The target is a DUF2795 domain-containing protein from Micromonosporaceae, possibly a single domain of it, and the binder is a 118-residue nanobody.

Target sequence: MAVTDDLRELTEFLDAAYDAQERLSSGDLQRRAIAADLPAEALTRIDALPEGEYAQDEATEALRSL

Starting nanobody: QWQLVESGGGLVQAGGSLRLSCTASGFTLSNYYVGWYRQTAGNEREWVAFITFDGFTLYADSVKGRFTISRDNAKNTVYLQMNSLKPEDTAVYYCAARLPLRPGDEHWGQGTPVTVSS

In silico complex, binder last:
Amino acid sequence: MAVTDDLRELTEFLDAAYDAQERLSSGDLQRRAIAADLPAEALTRIDALPEGEYAQDEATEALRSL
Amino acid sequence: QWQLVESGGGLVQAGGSLRLSCTASGFTLSNYYVGWYRQTAGNEREWVAFITFDGFTLYADSVKGRFTISRDNAKNTVYLQMNSLKPEDTAVYYCAARLPLRPGDEHWGQGTPVTVSS
Repeated sequence: MAVTDDLRELTEFLDAAYDAQERLSSGDLQRRAIAADLPAEALTRIDALPEGEYAQDEATEALRSL
Repeated sequence: QWQLVESGGGLVQAGGSLRLSCTASGFTLSNYYVGWYRQTAGNEREWVAFITFDGFTLYADSVKGRFTISRDNAKNTVYLQMNSLKPEDTAVYYCAARLPLRPGDEHWGQGTPVTVSS
């Protein structure tokens, strides 16, 4: 939908984040997103992730709903 | 000093409704993301609903259409309206609050138990 470009940037970030790890906490993803200097819209989506542990597909689905 | 306190839990029959409250004391919720989470014995805590400081809401698939999260900043409170309750909604419900861009700095409540009998 209207978030296709945001999803592309988020997908690239998630691919990198999950390269060596199967599950990451919301806090780890958020800290990595801050450190990666993502665009403001992508960072805002990741920052709004509910607290929890996420596999890559779970994180992708949660971020599409934001 | 800084606390989140959940209330409104109890015993209810399937198909019934409950409204949970999450009230902050010692700090102001208006700039916080707030979420509701639930846990059964021996299982990991499961996210249920989430509301941003500016009012956007998100729900787990298992509760969409049945649960509604809302905030009343004047009362320093976030609510979870739970309708059409099912036995699988039985859990201890927790609220948690976090500032934007502060990962890991959550305030957690003590939990309020909800039992849904069939």

The target's site includes a helical patch formed by Gly27, Gln30, Arg31, Ile34 and Leu43, the acidic residues Asp47 and Glu51, and a nonpolar surface around Ala48, Pro50 and Leu66. Numbering is sequential along each chain and follows no antibody scheme.

All structures and binding outcomes here are computed predictions, not measurements. Each trial alters the best design so far, called the template, and is compared with it.

## Trial 1: Position 100

Pro100 in the binder's CDR3, which only grazes target Asp47, changes to Lys. Grafting this onto the template greatly loosens its predicted grip. The variant has no reliable pose. With so little direct contact, proline probably matters by restricting the loop's backbone.

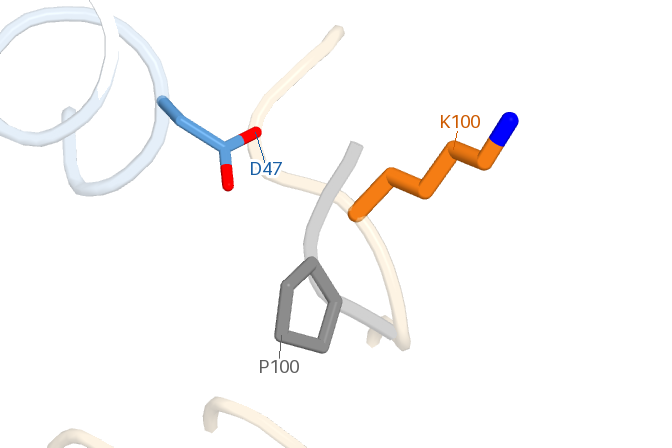
Pro100 to Lys laid onto the template's pose, with the old side chain gray, the new one orange and target Asp47 blue. Dashes in these pictures mark polar contacts in a single prediction; the text follows the consensus of the predictions, so the two can differ.

## Trial 2: Positions 52 and 58

CDR2 takes two changes, Thr52 to Ala and Leu58 to Lys. Thr52 brushes target Ala48, while Leu58 rests against target Ser65 and Leu66. Direction of predicted binding: sharply downward. No convincing complex emerges. A charge may be unwelcome beside target Leu66, but the two changes cannot be separated.

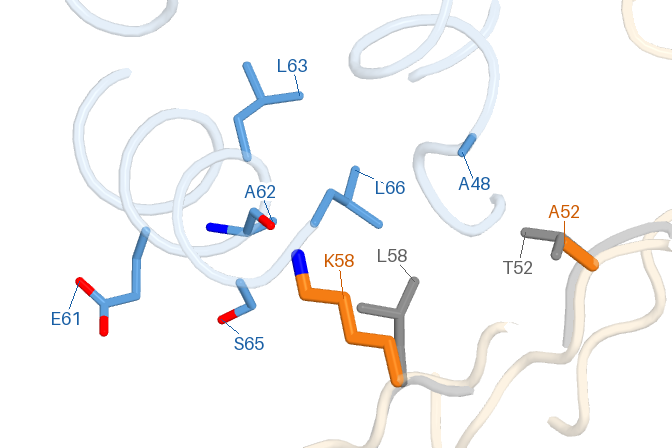
Thr52 to Ala and Leu58 to Lys on the template's pose, near target Ala48, Ser65 and Leu66.

## Trial 3: Positions 33 and 56

The changes are Tyr33 to His in CDR1 and Phe56 to Arg in CDR2. Tyr33 hydrogen-bonds to target Asp47 and lies against it and Ala48, while Phe56 has no lasting contact. The pair is expected to raise affinity, and both enter the template.

His33 keeps the Asp47 bond with a smaller ring, and Arg56 hydrogen-bonds to the backbone of target Leu66. More polar side chains may suit this acidic target, though either change could be responsible.

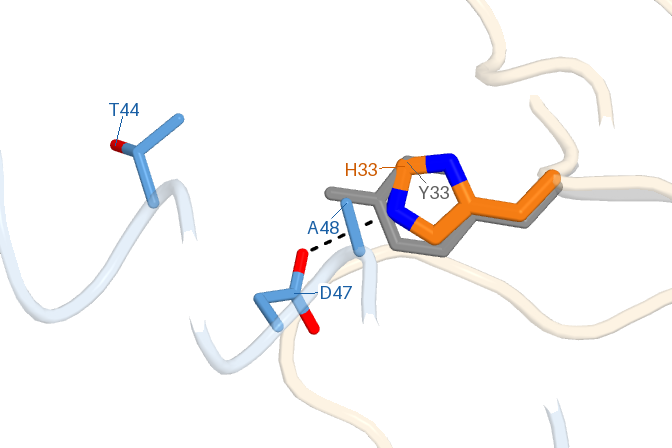
Tyr33 to His, with target Thr44, Asp47 and Ala48.

## Trial 4: Positions 50 and 98

Phe50 to Leu in CDR2 accompanies Arg98 to Thr in CDR3. Phe50 covers target Ala48, Leu49 and Pro50. Arg98 forms salt bridges with target Asp47 and Glu51 and hydrogen-bonds to the Asp47 backbone. Together, the changes greatly weaken the modelled grip, leaving no dependable pose. Threonine is short and neutral, so lost charge pairing is a plausible cause, although Leu50 may contribute.

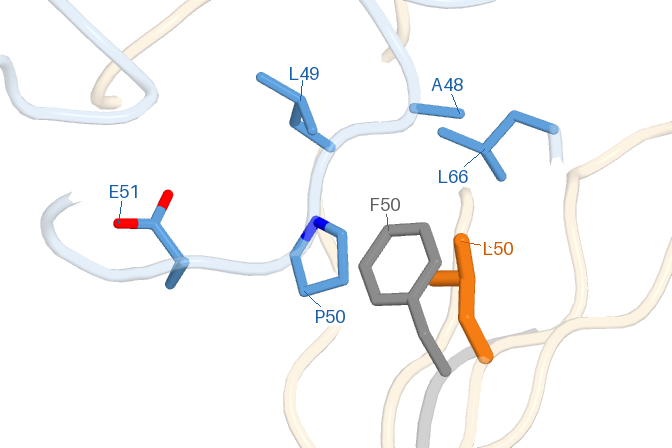
Phe50 to Leu, with target Ala48, Leu49 and Pro50.

## Trial 5: Position 103

Pro103 in CDR3, nestled among target Gly27, Gln30, Arg31 and Ile34, changes to Ser. Predicted binding moves steeply downward. The binder cannot be placed with confidence. Serine probably gives up both the ring's fit against the helix and its stiffening of the loop.

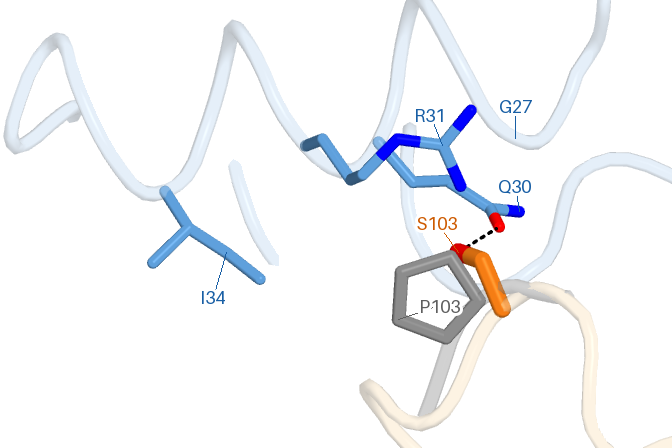
Pro103 to Ser, with target Gly27, Gln30, Arg31 and Ile34.

## Trial 6: Position 98

Binder Arg98, which spans target Asp47 and Glu51, changes to Lys. This is expected to lower affinity. Lys98 retains the salt bridge to Asp47 but loses Glu51 and the backbone hydrogen bond. Charge alone seems insufficient, since arginine's broad guanidinium group can engage more partners than lysine's amine.

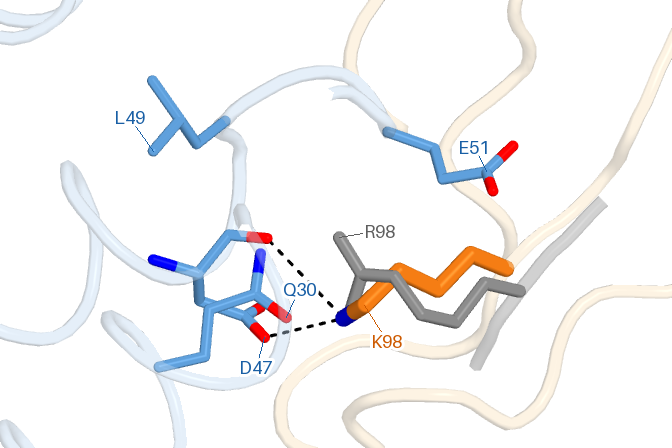
Arg98 to Lys, with target Asp47 and Glu51.

## Trial 7: Position 101

Leu101 in CDR3 changes to Asn. The leucine presses against target Leu43 and Asp47, and its backbone hydrogen-bonds to Asp47. Grafting in asparagine loosens the predicted grip. The backbone bond survives but the packing disappears, suggesting that nonpolar contact with this helix matters.

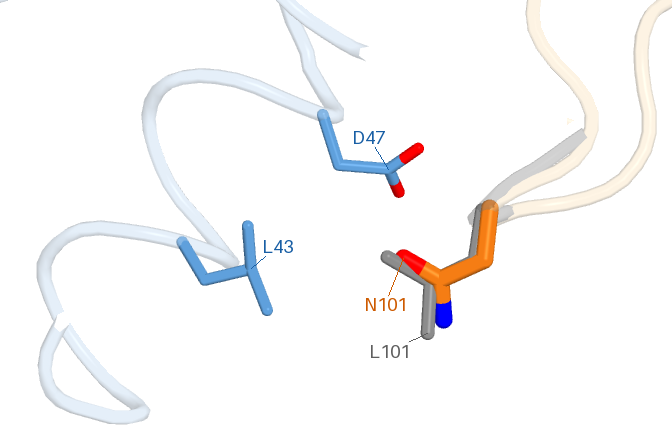
Leu101 to Asn, with target Leu43 and Asp47.

## Trial 8: Positions 52 and 101

The binder takes Thr52 to Met and Leu101 to Tyr. Thr52 skims target Ala48, and Leu101 sits on target Leu43 and Asp47. Direction of predicted binding: downward.

Met52 reaches target Ala48 and Leu66, while Tyr101 keeps leucine's contacts and adds a hydrogen bond to target Thr44. Binder Trp108 replaces Glu106 in packing against target Glu51. The added contacts do not explain the decline.

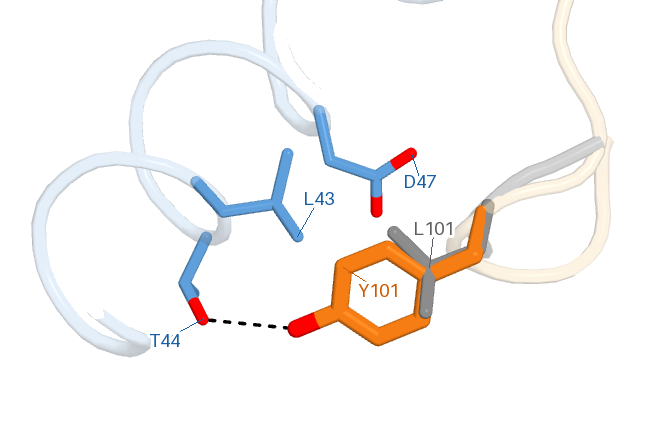
Leu101 to Tyr, with target Leu43, Thr44 and Asp47.

## Trial 9: Position 56

Binder Arg56, hydrogen-bonded to the backbone of target Leu66, changes to Thr. This is expected to leave affinity about the same, and the template keeps arginine. Thr56 makes no persistent contact, so that bond appears dispensable. The gain in trial 3 may therefore owe more to His33, or to removing Phe56.

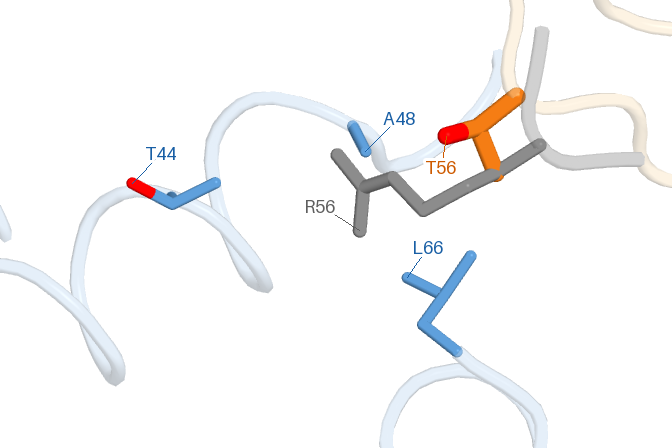
Arg56 to Thr, with target Thr44, Ala48 and Leu66.

## Trial 10: Position 98

Arg98, the binder's partner for target Asp47 and Glu51, changes to Gly. The modelled grip becomes far looser, and no trustworthy pose remains. Glycine can form neither salt bridge and adds flexibility, which may be why it costs more than lysine.

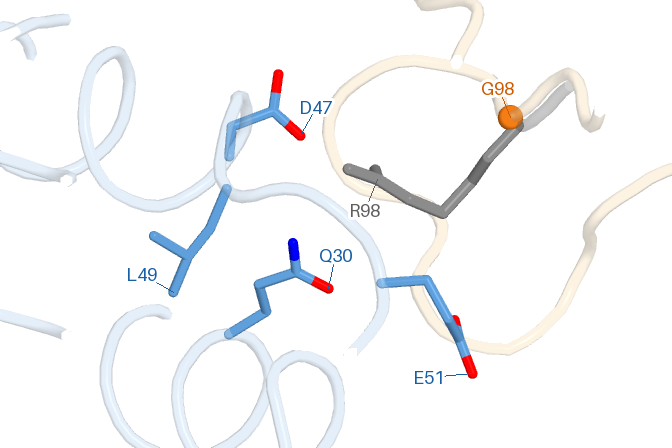
Arg98 to Gly, with target Asp47 and Glu51.

## Trial 11: Position 100

Binder Pro100, in light contact with target Asp47, changes to Asn. Predicted binding falls sharply, and the placement is uncertain. A neutral residue fares much as lysine does here, which points to the loss of proline more than to an added charge.

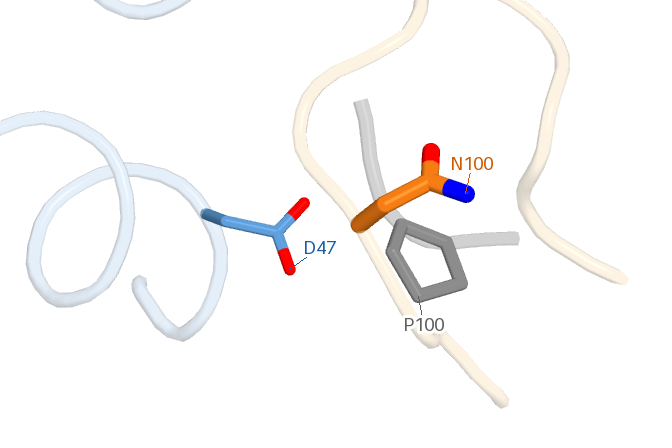
Pro100 to Asn, with target Asp47.

## Trial 12: Positions 50 and 98

Phe50 to Leu is paired with Arg98 to Trp. In the template, Phe50 meets target Ala48 through Pro50, and Arg98 bridges target Asp47 and Glu51. These changes are expected to lower affinity greatly. No clear binding arrangement appears. Tryptophan's bulk probably cannot replace arginine's charge, though the effect of Leu50 is again unresolved.

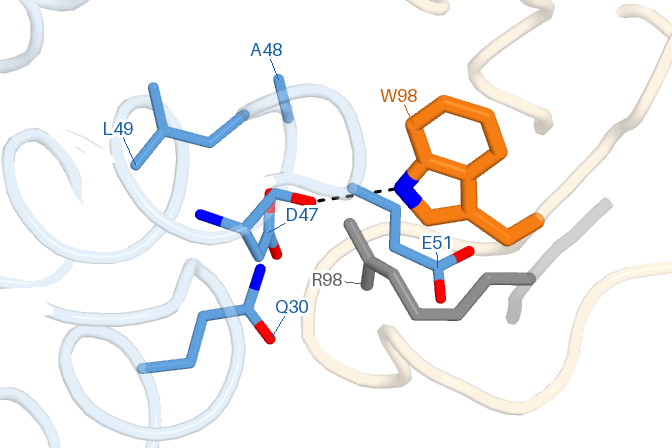
Arg98 to Trp, with target Asp47, Ala48 and Glu51.

## Trial 13: Position 101

Binder Leu101, lying against target Leu43 and Asp47, changes to Ile. Placing this isomer in the template weakens its predicted grip. Ile101 touches the same residues and keeps the backbone bond, so the contacts offer no explanation. Branching nearer the backbone may suit the loop less well.

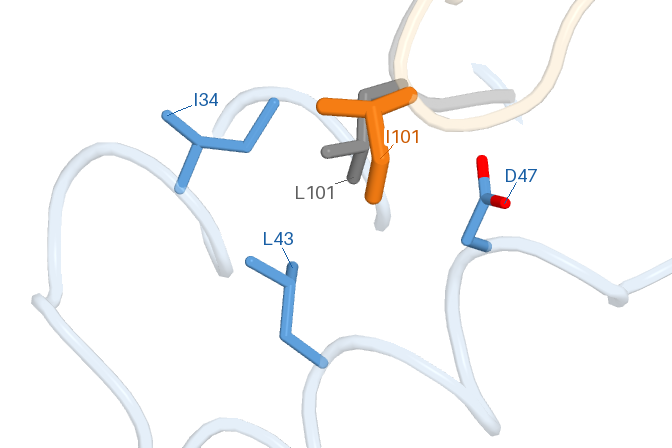
Leu101 to Ile, with target Ile34, Leu43 and Asp47.

## Trial 14: Position 100

Binder Pro100, which just reaches target Asp47, changes to Phe. Direction of predicted binding: downward. The loss is smaller than with lysine or asparagine, but there is no reliable pose to show why. All three results fit a role for proline in shaping CDR3.

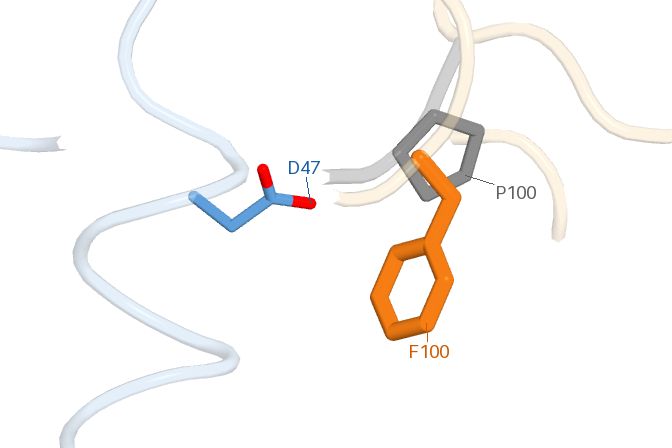
Pro100 to Phe, with target Asp47.

## Trial 15: Position 50

Binder Phe50, spread over target Ala48, Leu49 and Pro50, changes to Ile. This is expected to raise affinity greatly, and Ile50 joins the template. It touches only target Pro50, so broader contact cannot explain the gain. A compact, beta-branched side chain may let the surrounding interface settle better than the aromatic ring does.

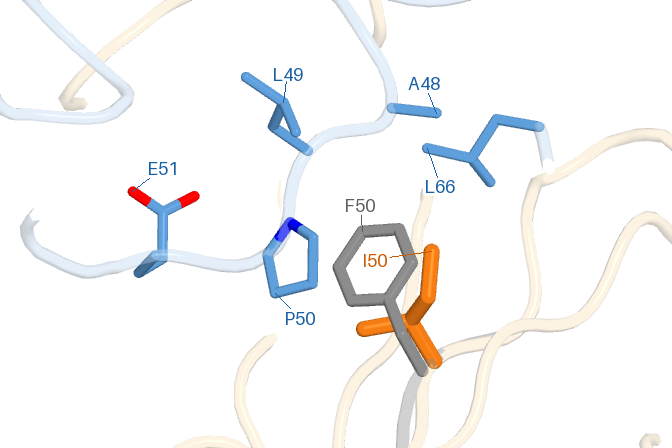
Phe50 to Ile, with target Ala48, Leu49 and Pro50.

## Trial 16: Positions 50 and 101

The binder takes Ile50 to Leu and Leu101 to Ile. Ile50 rests on target Pro50, and Leu101 now contacts target Ile34, Leu43 and Asp47. Grafting both onto the template greatly loosens its predicted grip, with no credible pose. Ile101 alone costs less on the earlier template, hinting that Leu50 also hurts and that branching matters at both positions.

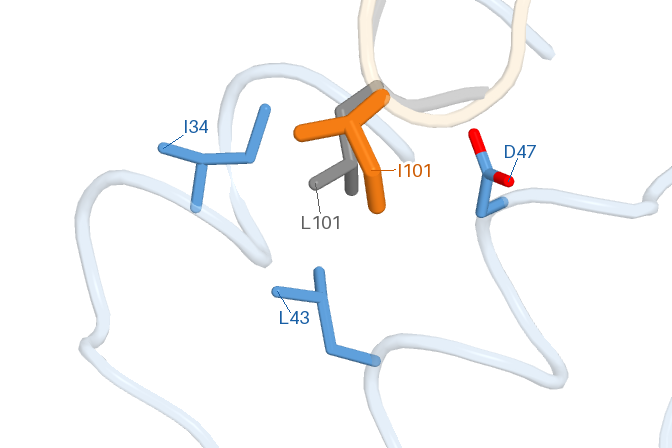
Leu101 to Ile, with target Ile34, Leu43 and Asp47.

## Trial 17: Position 106

Glu106 in CDR3, which lies against the similarly charged target Glu51, changes to Asn. Predicted binding moves upward, and the change is kept. Asn106 stays against Glu51 and now hydrogen-bonds to it. The likely benefit is that a neutral amide donor replaces a repelling carboxylate.

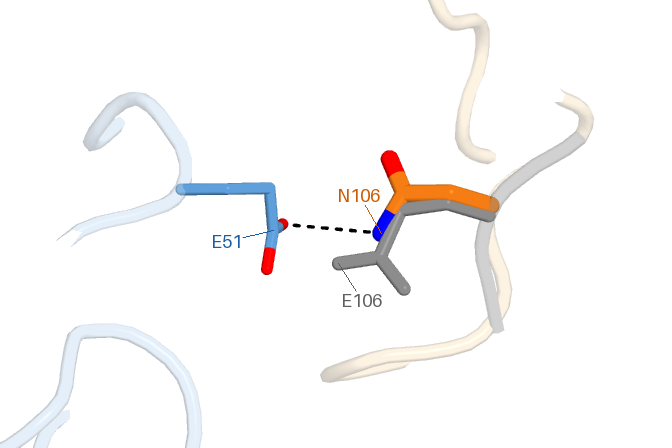
Glu106 to Asn, with target Glu51.

## The resulting design

The best design carries Tyr33 to His, Phe50 to Ile, Phe56 to Arg and Glu106 to Asn. It is predicted to bind far better than the start, and its interface is modelled with confidence.

Final sequence: QWQLVESGGGLVQAGGSLRLSCTASGFTLSNYHVGWYRQTAGNEREWVAIITFDGRTLYADSVKGRFTISRDNAKNTVYLQMNSLKPEDTAVYYCAARLPLRPGDNHWGQGTPVTVSS

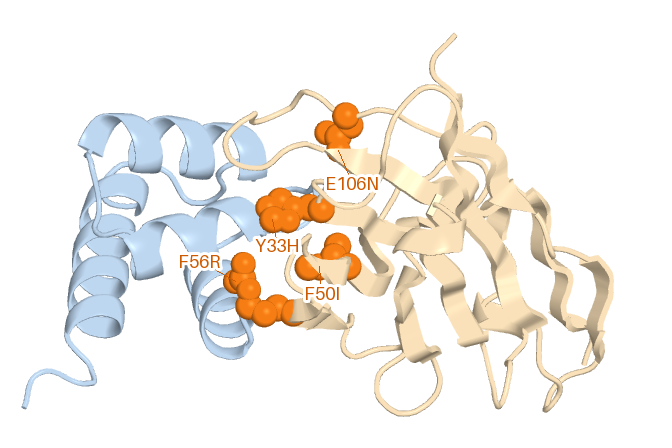
The whole final complex, with the target pale blue, the binder pale orange and side chains that differ from the start as orange spheres.

## What the target wants

The predictions favor a binder organized around target Asp47 and Glu51. Binder Arg98 pairs with both, His33 and the Leu101 backbone hydrogen-bond to Asp47, and neutral Asn106 bonds to Glu51.

Around this polar center, they favor particular nonpolar shapes: Leu101 and Pro103 against the target's helices, Ile50 on target Pro50, and Pro100 probably holding CDR3 in shape. Binder Leu58 covers target Pro50, Ala62 and Leu66, though it is never changed alone. Framework Tyr37 and Trp47 contact target Glu51 and Pro50 respectively and remain untested. Binder position 56 accepts either arginine or threonine.

The predictions argue against replacing Arg98, even with lysine, removing either CDR3 proline, or placing an acid beside target Glu51. They also caution against treating leucine and isoleucine as interchangeable, or assuming that a larger side chain with more contacts makes a better design.